# Antibody mutations at a helix-and-loop site on a bacterial nucleotidyltransferase domain

This site asks a binder to cover nonpolar side chains and exposed backbone while accommodating charges of both signs. Its helices and loops mix isoleucine, leucine, tyrosine and proline with arginine, lysine and acidic residues. The target is a bacterial polymerase beta nucleotidyltransferase domain-containing protein, possibly a single domain of it, and the binder is an antibody Fv. All structures and outcomes here are computed, so every effect on binding is a prediction rather than a measurement.

Target sequence: MRALKRETILEEVKRIVLSYLQDIDATVYLFGSWARGRERATSDIDVAVAYSVPLPKGTLSRIRMALEESNIPYRVEVVDLTHSDEVFRQKVKQEGIIWKG

Starting design: VH: EVQLQESGPSLVKPSQTLSLTCSVTGDSISDYIWSWIRKFPGNKLEYMGYIAVTGSTFYHPSLKSRISITRDTSKNQYYLQLNSVTTEDTATYYCARLDSGYWGQGTSVTVSS VL: DIVLTQSPATLSVTPGDSVSLSCRASQSVYQYLHWYQQKSHESPRLLIKYASKLVSGIPSRFSGSGSGTDFTLSINSVETEDFGMYFCQQNWEELYTFGGGTKLEIK

Numbering runs sequentially along each chain, without an antibody numbering scheme. Initially, the heavy chain lies mainly against the target's helices, while the light chain meets target Asp23 and the loop from Val53 to Lys57. Each variant is made from, and compared with, the best design so far, called the reference.

## Light Y50H

Light Y50H ranks better than the starting design and becomes the reference. In CDR-L2, light Tyr50 rests against target Asp23 and hydrogen-bonds to its backbone, and histidine keeps both interactions. A smaller, more polar ring may suit this acidic neighbor, but the contacts themselves do not explain the gain.

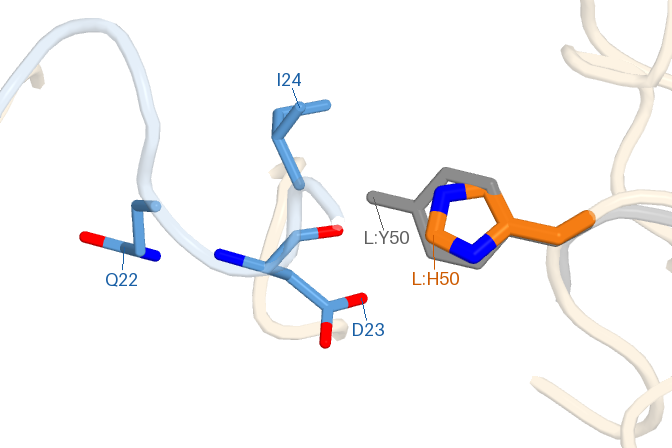
Light Y50H beside target Gln22, Asp23 and Ile24, with the old side chain in gray, the new one in orange and target residues in blue. Throughout, dashed lines are the polar contacts of just the one model drawn; a bond that most other predictions lack is treated as absent in the text.

## Heavy Y50H

With heavy Y50H, the ranking is essentially unchanged, and the reference stays. Heavy Tyr50 in CDR-H2 only grazes target Tyr20 and Arg62, and histidine makes no consistent contact, so there is apparently little to lose. Elsewhere, heavy Thr54 settles against target Ala66 and heavy Asp99 against target Gln22, without a net benefit.

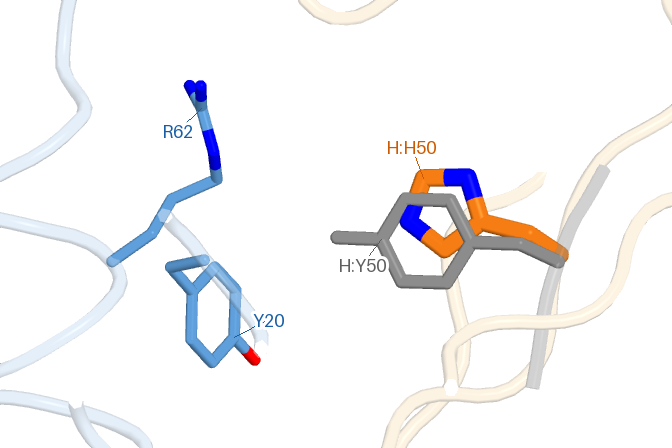
Heavy Y50H with target Tyr20 and Arg62.

## Light E94L

Light E94L ranks better and is carried forward. Light Glu94 in CDR-L3 lies against target Arg62 and forms a salt bridge with it, whereas leucine keeps only the packing. An exposed ion pair may barely repay the cost of stripping water from its charges, while leucine can cover arginine's aliphatic stem cheaply. The heavy Thr54 and Asp99 contacts appear here too, but they brought no improvement in the preceding variant.

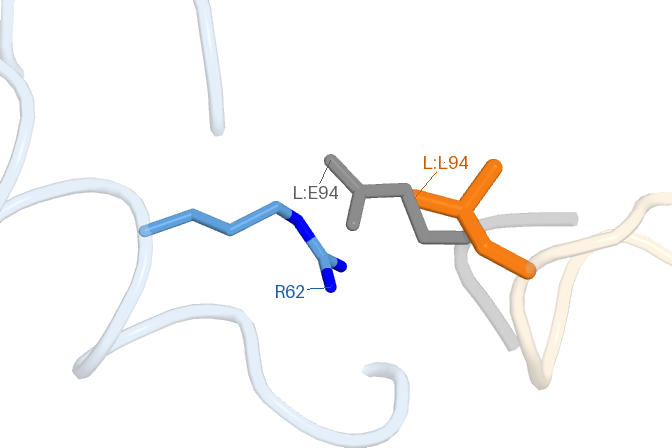
Light E94L with target Arg62.

## Heavy A52E

The heavy A52E variant ranks worse and is dropped. Heavy Ala52 in CDR-H2 scarcely reaches target Tyr20. Glutamate packs against that tyrosine and hydrogen-bonds to it, but also brings a negative charge close to target Glu69, and heavy Asp99 loses its contact with target Gln22. Charge repulsion plausibly outweighs the added bond.

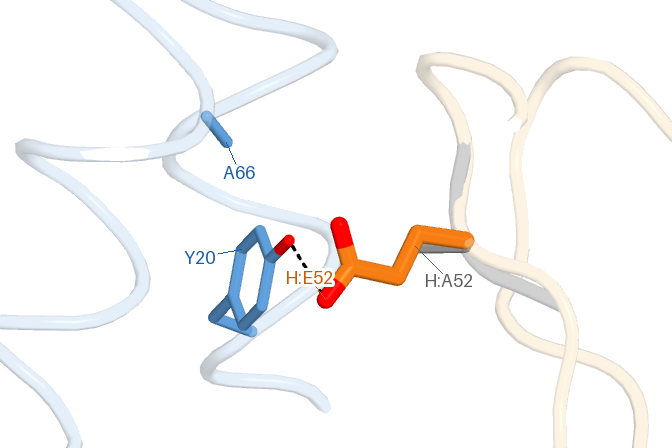
Heavy A52E with target Tyr20 and Ala66.

## Heavy S30Y

Heavy S30Y ranks about level with the reference and is not kept. Heavy Ser30 in CDR-H1 hydrogen-bonds to target Arg15 through its own backbone. Tyrosine preserves that bond, lies against the arginine and adds hydrogen bonds to target Glu12 and Arg15, while heavy Val53 gains a backbone bond to the same arginine. These additions may do little more than replace bonds to water.

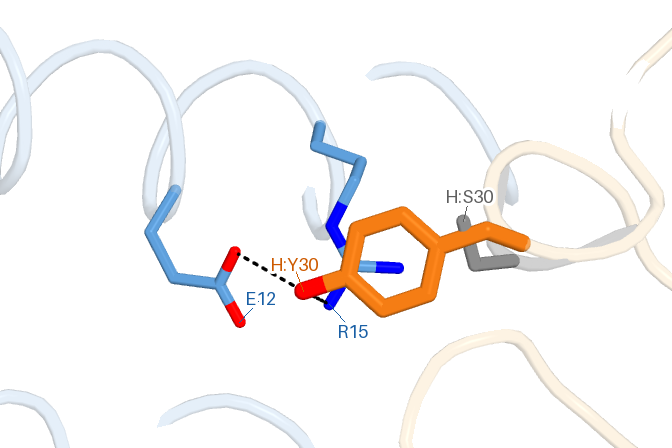
Heavy S30Y with target Glu12 and Arg15.

## Heavy S30Q

Heavy S30Q makes no appreciable difference to the ranking, so serine stays. Glutamine retains the backbone hydrogen bond to target Arg15 and adds nothing, consistent with an interaction that needs no particular side chain.

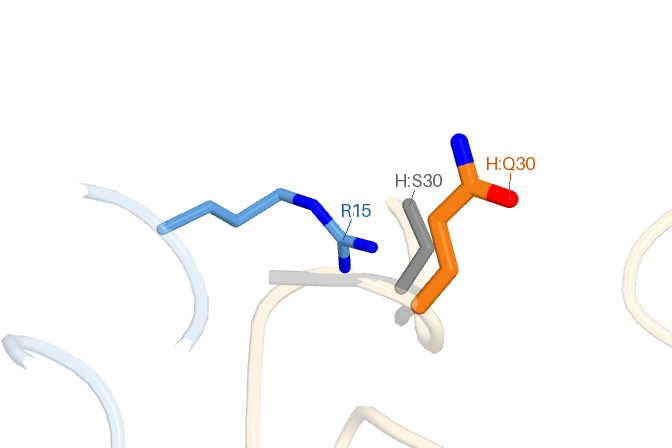
Heavy S30Q with target Arg15.

## Heavy T54V / light N91Q

Together, heavy T54V / light N91Q rank better, and both enter the reference. In CDR-H2, heavy Val54 sits against target Ile16 and Ala66 as threonine did. Exchanging a hydroxyl for a methyl group preserves the branched shape and may suit this nonpolar patch. In CDR-L3, light residue 91 only brushes target Pro56, whether asparagine or glutamine. Neither mutation is tested alone, so the gain belongs to the pair.

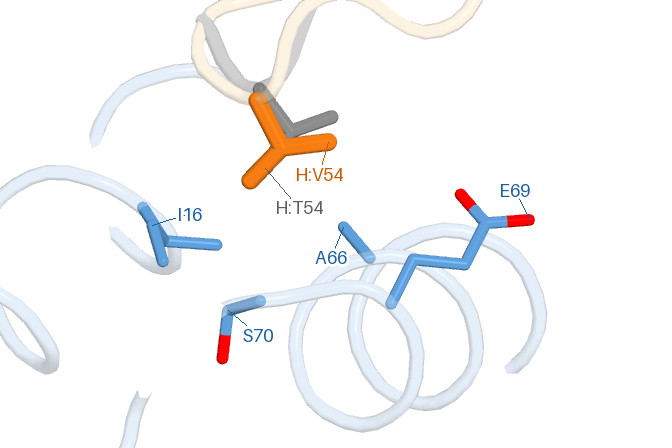
Heavy T54V with target Ile16, Ala66, Glu69 and Ser70.

## Heavy S56N

The ranking holds steady with heavy S56N, which is set aside. Heavy Ser56 in CDR-H2 hydrogen-bonds to target Glu69 in the starting design, but in the current reference it lies at the edge of contact with that residue and target Tyr20. Asparagine forms a hydrogen bond to the tyrosine, while heavy Val53 reaches target Ile16 and heavy Val54 reaches target Ser70. The contacts do not reveal why these additions bring no advantage.

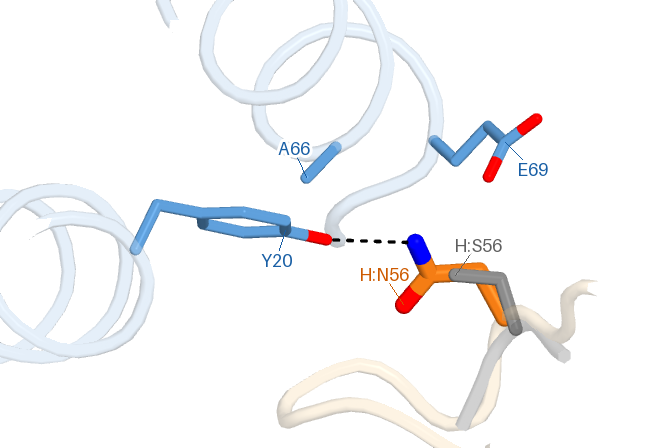
Heavy S56N with target Tyr20, Ala66 and Glu69.

## Light H50Y

Light H50Y, which restores the original tyrosine, ranks worse, and histidine is retained. Both rings pack against target Asp23 and bond to its backbone, and tyrosine additionally touches target Ile24. The preference for histidine therefore holds in both backgrounds, although the contacts leave its cause unresolved.

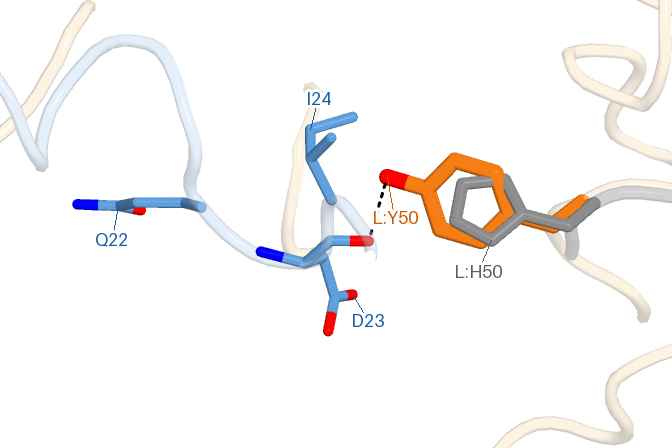
Light H50Y with target Gln22, Asp23 and Ile24.

## Light Y32V

Light Y32V ranks worse and is discarded. Light Tyr32 in CDR-L1 packs against target Ile24, Pro54, Leu55 and Pro56 and hydrogen-bonds to the backbone of Pro54. The much shorter valine hardly reaches the prolines. Light Gln31 takes up a bond to the target Pro54 backbone, but light Lys49 and His50 stop packing against target Asp23. This suggests that the tyrosine both covers the loop and helps seat neighboring binder residues.

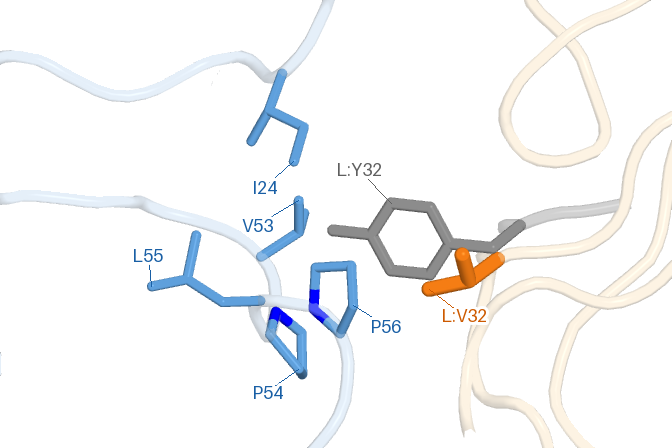
Light Y32V with target Ile24 and the loop from Val53 to Pro56.

## Light W92E

Introducing light W92E gives a variant that ranks worse, leaving the reference in place. Light Trp92 in CDR-L3 spreads across target Pro54, Leu55, Pro56 and Lys57, and its backbone hydrogen-bonds to that of Lys57. Glutamate keeps only the backbone bond and forms no salt bridge with the lysine. The likely cost is the loss of a broad aromatic face against a largely nonpolar loop.

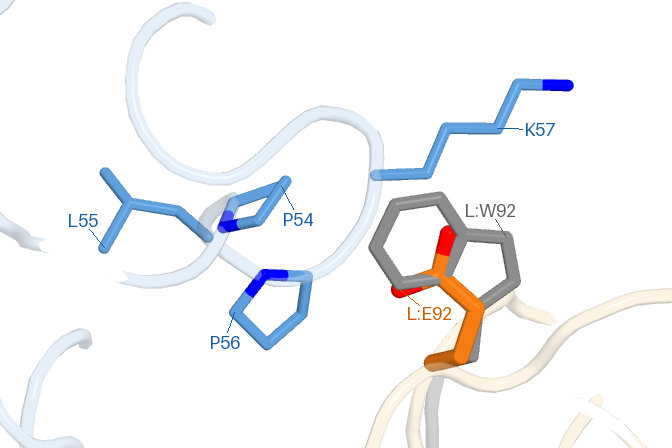
Light W92E with target Pro54, Leu55, Pro56 and Lys57.

## Heavy S30Q in the current reference

Heavy S30Q again ranks about the same and is not adopted. This time, serine's backbone bond to target Arg15 gives way to a glancing contact, while heavy Asp31 packs against that arginine and heavy Val53 against target Ile16. Either the neighbors compensate or the bond contributes little.

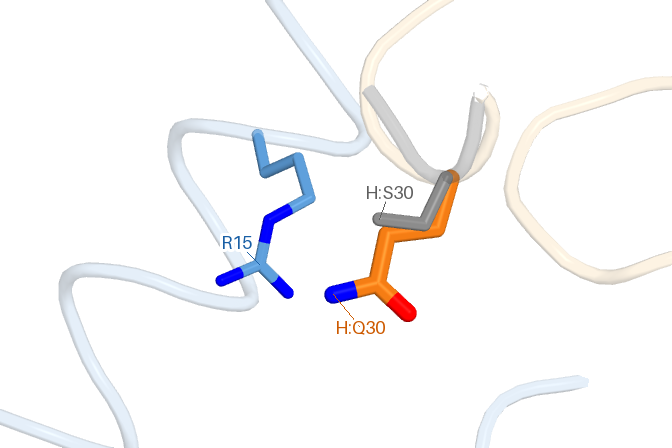
Heavy S30Q in the current reference, with target Arg15.

## Heavy D99T

Heavy D99T ranks neither better nor worse, and aspartate remains. Both residues pack against target Gln22 from CDR-H3, which suggests that this contact does not require a negative charge.

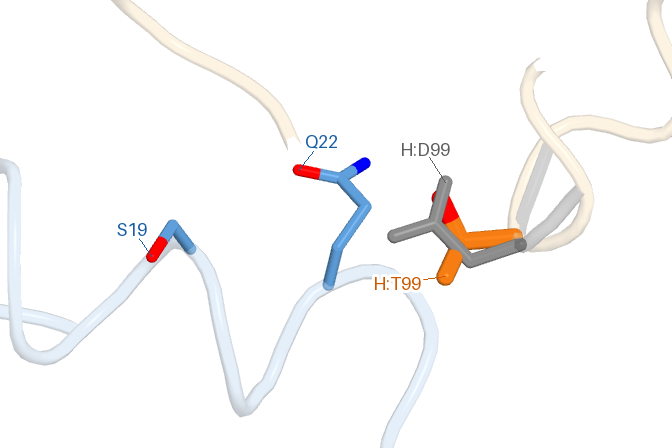
Heavy D99T with target Ser19 and Gln22.

## Light W92D

Light W92D ranks far worse and is rejected. The variant yields no reliable binding pose, so its contacts cannot be described. Like glutamate, aspartate cannot supply tryptophan's cover over target Pro54 to Lys57. Its shorter side chain also holds the charge nearer the backbone, possibly disturbing the bond to target Lys57, though this is conjecture.

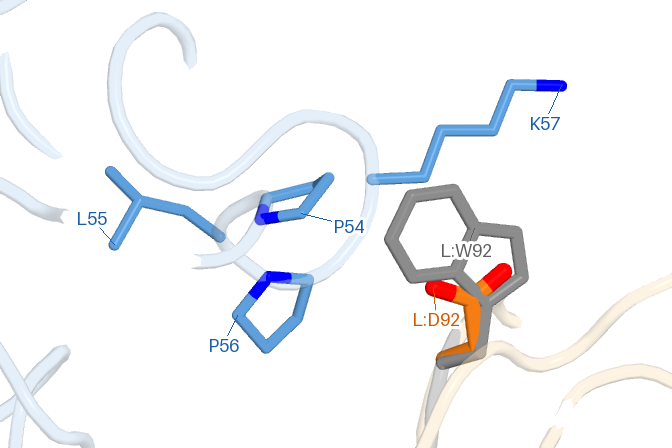
Light W92D, laid onto the reference pose, with target Pro54, Leu55, Pro56 and Lys57.

## Heavy S30G / light Y32F

The combination heavy S30G / light Y32F ranks worse, and neither mutation is kept. Heavy Gly30 maintains the backbone bond to target Arg15. Light Phe32 preserves packing against target Ile24, Pro54, Leu55 and Pro56 but lacks the hydroxyl that bonds to the Pro54 backbone. That missing bond is a plausible cause, given the tolerance of heavy position 30 so far, but glycine's flexibility could also contribute and the effects are not separated.

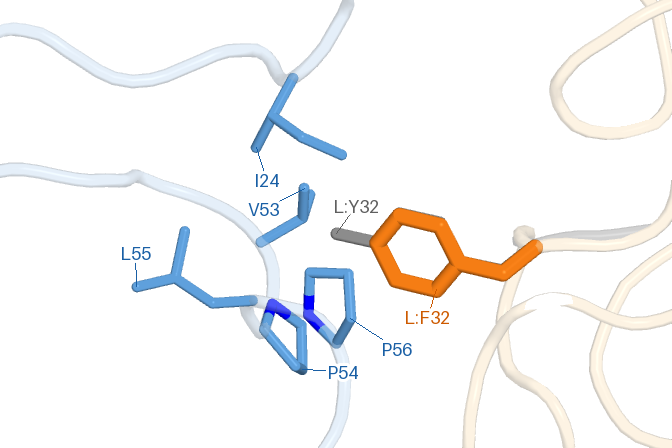
Light Y32F with target Ile24 and the loop from Val53 to Pro56.

## The final design

The best design carries heavy T54V and light Y50H/N91Q/E94L. It ranks far better than the start, and its interface is predicted with confidence.

Final sequence: VH: EVQLQESGPSLVKPSQTLSLTCSVTGDSISDYIWSWIRKFPGNKLEYMGYIAVVGSTFYHPSLKSRISITRDTSKNQYYLQLNSVTTEDTATYYCARLDSGYWGQGTSVTVSS VL: DIVLTQSPATLSVTPGDSVSLSCRASQSVYQYLHWYQQKSHESPRLLIKHASKLVSGIPSRFSGSGSGTDFTLSINSVETEDFGMYFCQQQWELLYTFGGGTKLEIK

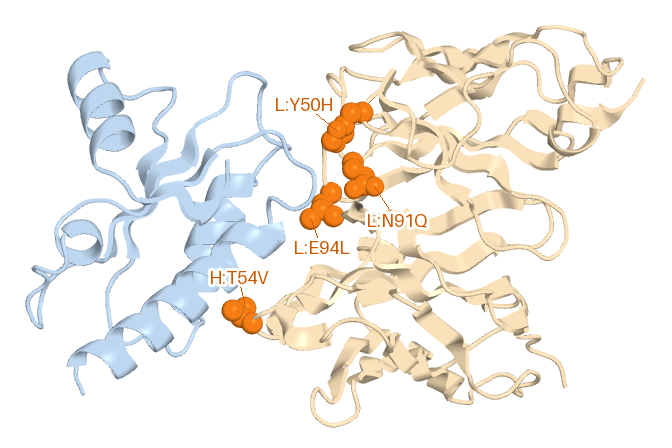
The whole final complex, with the target in pale blue, the binder in pale orange and side chains that differ from the start as orange spheres.

## What the target wants

The predictions favor large aromatic side chains over the target loop from Pro54 to Lys57: tryptophan at light 92 and tyrosine at light 32, whose hydroxyl probably matters alongside its ring. They favor histidine over tyrosine at light 50, beside target Asp23, and leucine over glutamate at light 94, against target Arg62. Valine at heavy 54, facing target Ile16 and Ala66, is supported only together with glutamine at light 91.

The modelled interface also retains salt bridges from light Lys49 to target Asp23, light Glu93 to target Lys57 and heavy Asp31 to target Arg15, although their importance is untested. Heavy positions 30, 50, 56 and 99 tolerate the single mutations tried, and extra hydrogen bonds at 30 and 56 bring no predicted gain. The predictions argue against shrinking light 32, making light 92 acidic, or placing a negative charge at heavy 52, close to target Glu69.